Binder substitutions against an Actinomycetes ferredoxin

The target is ferredoxin from Actinomycetes: MAYVIGSECIGELDSSCVDVCPVDCIYEGLEKRYINPNECIECGACMSACPVSAIRGGLNDLPDPVWMKDNTDFFAEPLPGRDAPLGDPGGATTVGPVGVDTPLATNVARERS

The starting design is an 85-residue minibinder: NKKLIKKIIKKLGKKKISKVRYRDKFTGKNFSDYDPDIKIETYIPLLEVKEENGKLIYNLILTNKKERRAIVYTFSEEEFKKLKQ

Predicted structure:
Amino acid sequence: MAYVIGSECIGELDSSCVDVCPVDCIYEGLEKRYINPNECIECGACMSACPVSAIRGGLNDLPDPVWMKDNTDFFAEPLPGRDAPLGDPGGATTVGPVGVDTPLATNVARERS
Amino acid sequence: NKKLIKKIIKKLGKKKISKVRYRDKFTGKNFSDYDPDIKIETYIPLLEVKEENGKLIYNLILTNKKERRAIVYTFSEEEFKKLKQ
Repeated sequence: MAYVIGSECIGELDSSCVDVCPVDCIYEGLEKRYINPNECIECGACMSACPVSAIRGGLNDLPDPVWMKDNTDFFAEPLPGRDAPLGDPGGATTVGPVGVDTPLATNVARERS
Repeated sequence: NKKLIKKIIKKLGKKKISKVRYRDKFTGKNFSDYDPDIKIETYIPLLEVKEENGKLIYNLILTNKKERRAIVYTFSEEEFKKLKQ
């Protein structure tokens, strides 16, 4: 099961997870980062690096299903203002900051502000 | 801890350790067997210590961005103590 970035990332956007990901599968939205579940190799480096413990995965640290769907939808569904899904680009560095969040992450960010 | 981690990696690189896991980006699968073509000494190490059911678990995570690969060694506290010596 791929690792998942949850709500603790919203408003933080620390880059430690990006720096350690060997497959470059961690993408930048607006207020939250997202792990592509098809590109993730399940190594756990990102979870260990995250200073706010936003990342869950592995055998004994099951992610919240709501945030599992959120991380999947970022890639599988068209984001607000987009005509097509991001899909599996094969590397976050070549895409750059996407600059928009999923609807769920946007709503959570608004509720916190 | 960098010197200690380098010594542990040298011990692991000299011997086949059949009970370790690593991930291959091409298959996404975990492996438990030695692969002589992998030079773990060139990988970037990250040590994670977790407590599970009152016991410490040590995950040594080795990454290589050029190869798009990670190798994960999981040790009990007792196993990790032996590697430190």

All structures and effects on binding described here are computed predictions, not measurements.

For Tyr22 to Gly, predicted binding is higher. The tyrosine, in the binder's first strand, has no stable target contact, and glycine only grazes target Ile41. However, binder Arg21 now packs against target Ile41, while binder Arg23 meets target Val23 and hydrogen bonds to the Asn38 backbone. Removing the ring may let these neighbours settle onto the target. This mutant becomes the working design.

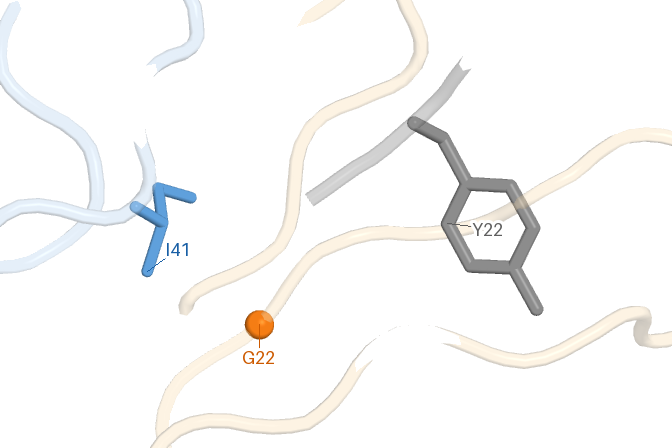
Tyr22 to Gly near target Ile41, with the old binder overlaid on the new pose, the old side chain gray, the new residue orange and the target blue. These views use one predicted model apiece and draw its polar contacts as dashes; the text counts only contacts that most of the models share.

After Lys19 to Ser and Leu46 to Val, the binder is predicted to hold on far more tightly than the working design does. Binder position 19 has no lasting contact either way. In strand 3, valine keeps leucine's contact with target Val20 and trades Ala45 for Ser48. Binder Arg21 gains target Glu42, and binder Arg23 leaves target Val23 for Ile41 and the Glu39 backbone, while binder Lys65 loses its bond to target Asp19. A shorter side chain may fit the target's helices better, but neither substitution is tested alone. Both are carried forward.

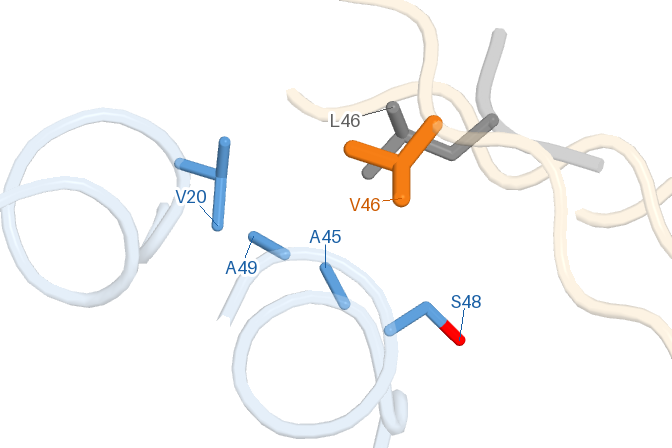
Leu46 to Val, with target Val20, Ala45, Ser48 and Ala49.

With Arg21 to Trp, modelled binding goes down. The ring keeps target Ile41 but touches Cys43 instead of Glu42. A flexible, positive side chain probably suits that acidic neighbour better.

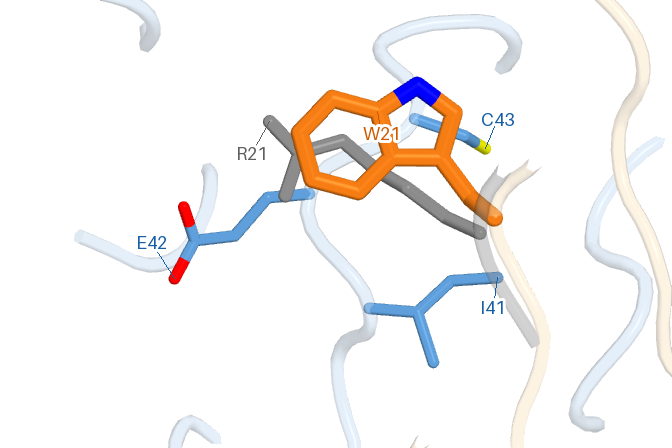
Arg21 to Trp, with target Ile41, Glu42 and Cys43.

Lys65 to Ser with Arg68 to Lys is evaluated, and the prediction is strongly unfavorable. From a binder loop, Lys65 hydrogen bonds to the target backbone at Val18 and Cys21, whereas serine merely rests against Pro22. In strand 5, binder Arg68 bonds to the backbone of target Val23, whereas lysine only brushes Pro22 and Val23. Both replacements may lack the necessary reach.

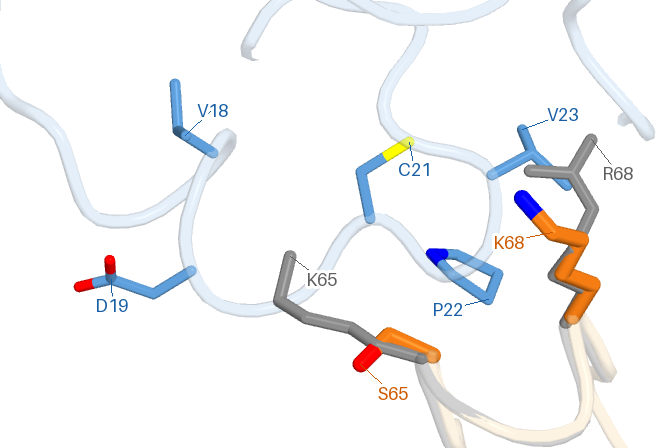
Lys65 to Ser and Arg68 to Lys, with target Val18, Asp19, Cys21, Pro22 and Val23.

The next mutant combines Ser19 to Lys and Asn30 to Glu; binding drops sharply, per the model. Binder position 19 still has no stable contact, and position 30, in strand 2, loses a faint one with target Ile41. Binder Arg21 loses its packing, and binder Arg23 its bond to target Asn38. Glutamate might be repelled by the acidic target loop, or Ser19 might matter indirectly in the binder; the contacts cannot say.

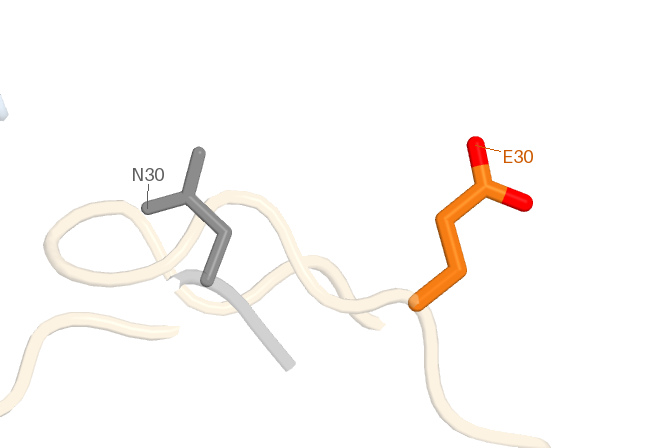
Asn30 to Glu, with the old binder overlaid on the new pose and no target residue near enough to draw.

For Lys65 to Met, predicted binding is much lower. Methionine lies against target Pro22 and Asp24, but the bonds to Val18 and Cys21 disappear, and binder Arg21 and Arg23 also lose contacts. Since methionine is about as long as lysine, the likely cause is the missing charged hydrogen bond donor.

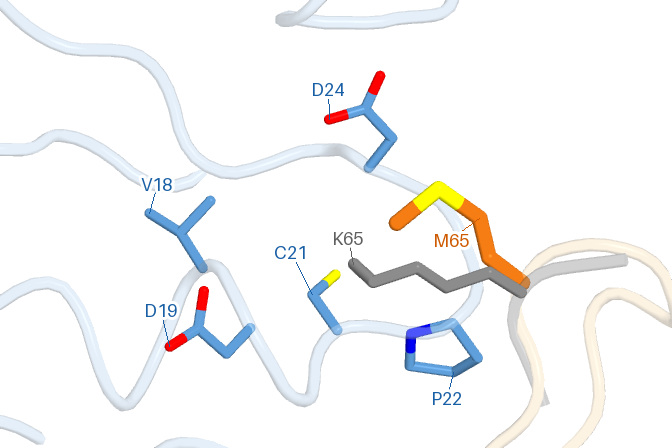
Lys65 to Met, with target Val18, Asp19, Cys21, Pro22 and Asp24.

After Thr63 to Leu and Arg68 to Leu, the expected hold is far looser than the working design's. Binder Thr63, in strand 4, bonds to the backbone of target Val20 and touches Pro22. Leucine there packs against target Val20, Pro22 and Ala45, and binder Leu68 still touches target Val23. Neither side chain can hydrogen bond, and packing apparently does not compensate.

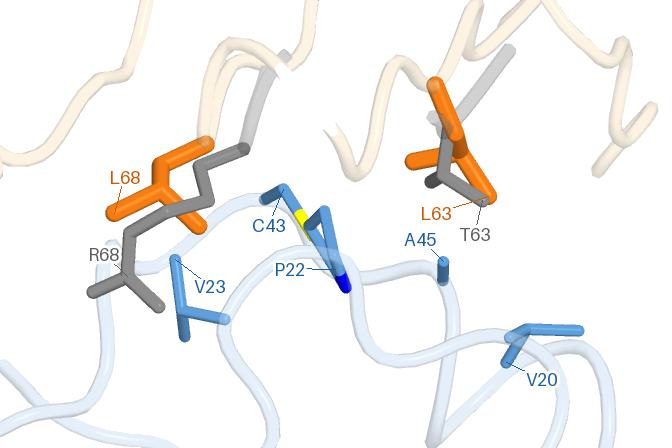
Thr63 to Leu and Arg68 to Leu, with target Val20, Pro22, Val23, Cys43 and Ala45.

With Arg23 to Val and Lys65 to Arg, computed binding goes down steeply. Binder Arg65 preserves the bonds to target Val18 and Cys21, but the valine gives up target Asn38, Glu39 and Ile41. That points toward binder position 23, although the bulkier Arg65 may contribute, and binder Arg68 also loses its backbone bond.

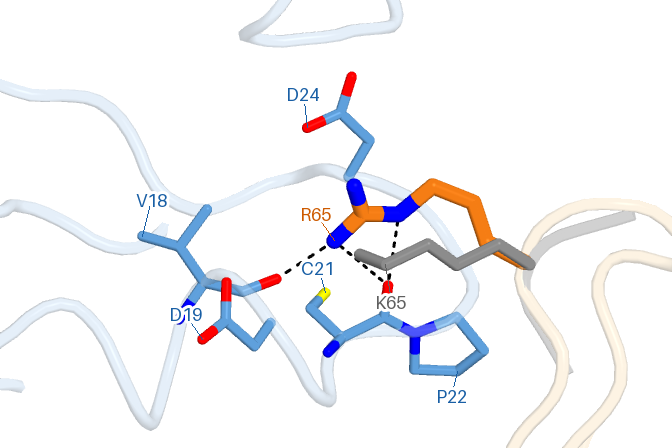
Lys65 to Arg, with target Val18, Asp19, Cys21, Pro22 and Asp24.

On Lys65 to Val with Arg68 to Met, the model's call is strongly unfavorable. The binder cannot be placed reliably, so its new contacts are unknown. Removing the donors to the target backbone at Val18, Cys21 and Val23 is a plausible cause.

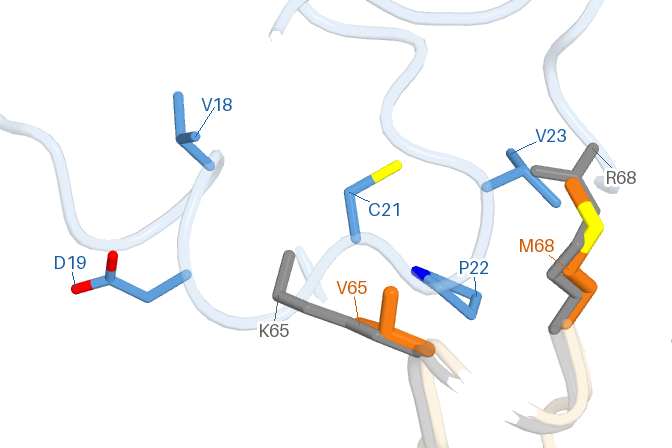
Lys65 to Val and Arg68 to Met, with target Val18, Asp19, Cys21, Pro22 and Val23.

Lys65 to Tyr is tried, and predicted binding drops sharply. Again the pose is uncertain. Tyrosine can donate a hydrogen bond, but its rigid, neutral ring probably cannot stand in for lysine at target Val18 and Cys21.

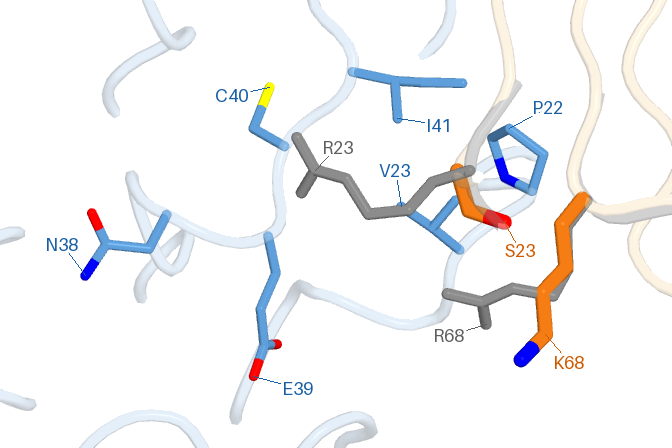
Arg23 to Ser and Arg68 to Lys, with target Pro22, Val23, Asn38, Glu39 and Ile41.

For Arg23 to Ser with Arg68 to Lys, a separate mutant that precedes the tyrosine one, modelled binding is much lower than the working design's. Serine only skims target Val23 and Ile41, and lysine only skims these and Pro22. The arginines' backbone bonds are gone, so keeping a positive charge at binder position 68 appears insufficient in this pairing.

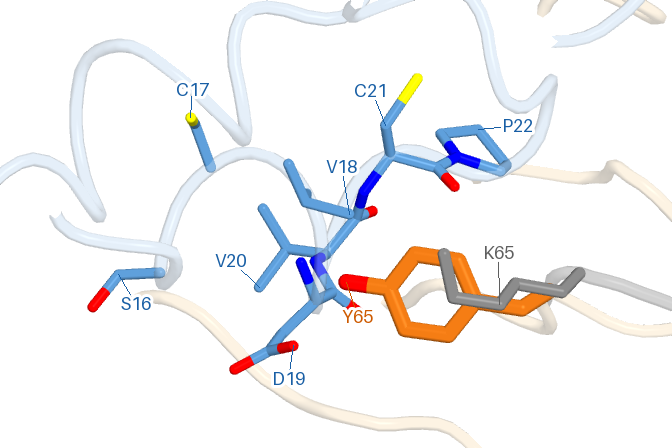
Lys65 to Tyr, overlaid on the earlier design's pose, with target Ser16 through Pro22.

After Arg23 to Ser and Ile61 to Tyr, the binder is predicted to hold on far more loosely than the working design. In strand 4, tyrosine extends isoleucine's contact with target Ala45 to Cys43, Gly44 and Ser48. Serine, however, has no stable contact, and binder Arg68 loses its bond to target Val23. The broader packing seems not to cover these losses.

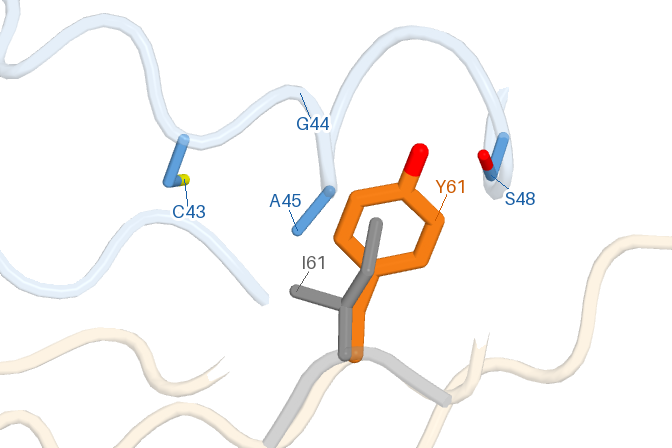
Ile61 to Tyr, with target Cys43, Gly44, Ala45 and Ser48.

With Ile61 to Tyr and Lys65 to Leu, expected binding goes far down, and no dependable pose emerges. Leucine cannot make lysine's bonds to the target backbone, which fits the methionine result, though tyrosine may also crowd target Ala45.

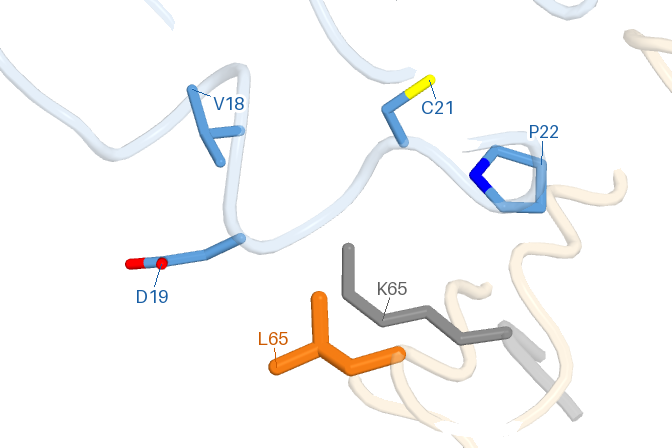
Lys65 to Leu, overlaid on the earlier design's pose, with target Val18, Asp19, Cys21 and Pro22.

Leu47 to Arg with Arg68 to Met is evaluated, and the prediction is strongly unfavorable. In strand 3, arginine firms up a marginal contact with target Ser48. Methionine stays against target Val23 without bonding to its backbone, and binder Arg23 loses its bond to target Asn38. The missing donor at binder position 68 is a reasonable suspect, but is not isolated.

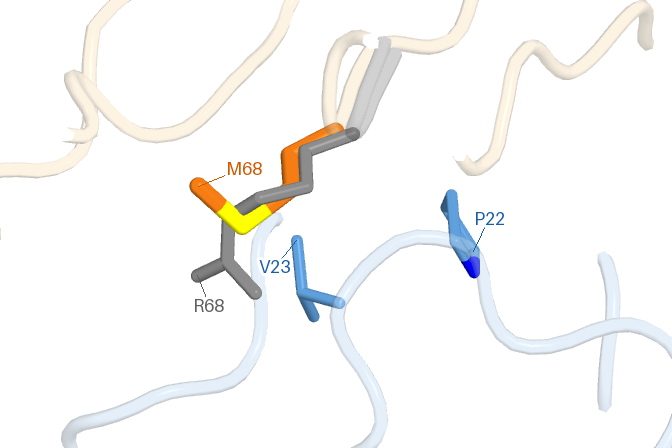
Arg68 to Met, with target Pro22 and Val23.

Leu62 to Ile and Ile71 to Leu are tried together; binding drops sharply, per the model. These positions, in strands 4 and 5, have no stable target contact before or after. Binder Arg23 loses its bond to target Glu39, but the contacts do not explain so large an effect.

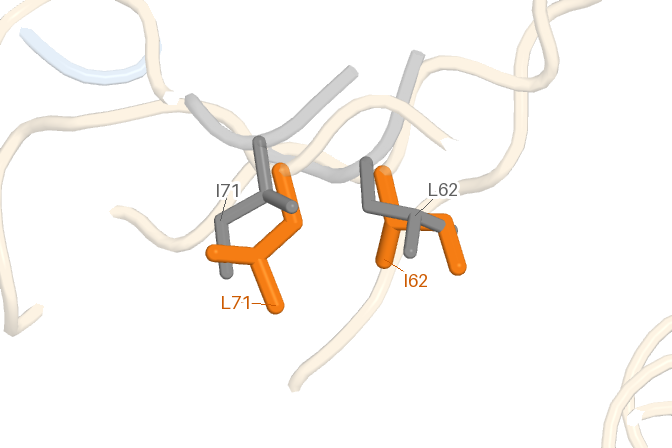
Leu62 to Ile and Ile71 to Leu, with no target residue near enough to draw.

For Arg23 to Ser with Gly28 to His, predicted binding is much lower. Serine touches target Val23 but abandons Asn38, Glu39 and Ile41. Binder position 28, in strand 2, has no lasting contact either way, so losing the arginine is the likelier cause, although replacing glycine could strain the fold.

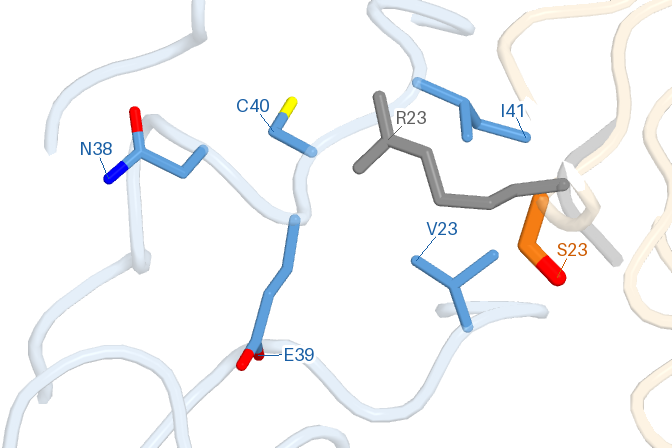
Arg23 to Ser, with target Val23, Asn38, Glu39, Cys40 and Ile41.

The best design carries Lys19 to Ser, Tyr22 to Gly and Leu46 to Val, has a confidently modelled interface, and is predicted to bind far better than the start: NKKLIKKIIKKLGKKKISSVRGRDKFTGKNFSDYDPDIKIETYIPVLEVKEENGKLIYNLILTNKKERRAIVYTFSEEEFKKLKQ

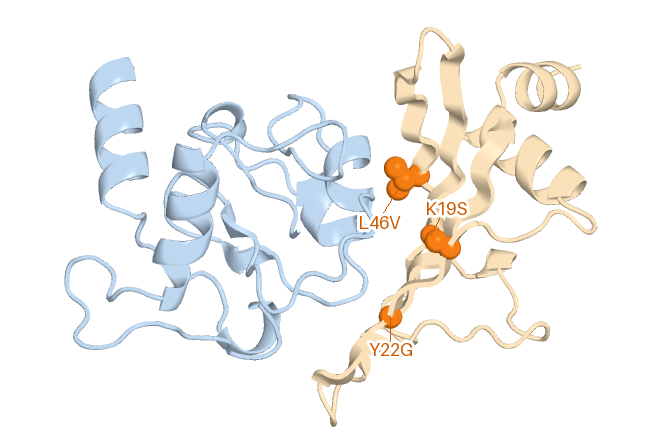
The final complex, with the target pale blue, the binder pale orange and side chains that differ from the start as orange spheres.

The predictions favor a binder that offers hydrogen bond donors to this target's backbone, mostly on long, positive side chains. Binder Lys65, reaching target Val18 and Cys21, has the clearest support, since replacing it alone with methionine or tyrosine is very costly. Binder Arg23 bonds to target Asn38 and Glu39, binder Arg68 to target Val23, and binder Thr63 to target Val20. Every mutant replacing one of these fares far worse, though each includes a second substitution. Beside target Ile41 and Glu42, binder position 21 does better with arginine than with tryptophan.

Around these donors, the predictions favor compact packing: binder Val46 against target Val20 and Ser48, binder Ile61 against target Ala45, and binder Ala70 against target Cys43, with Gly22 and Ser19 retained in the binder's first strand. They disfavor exchanging donors for hydrophobic bulk or shorter side chains, and they show that even conservative substitutions with no direct target contact can be costly.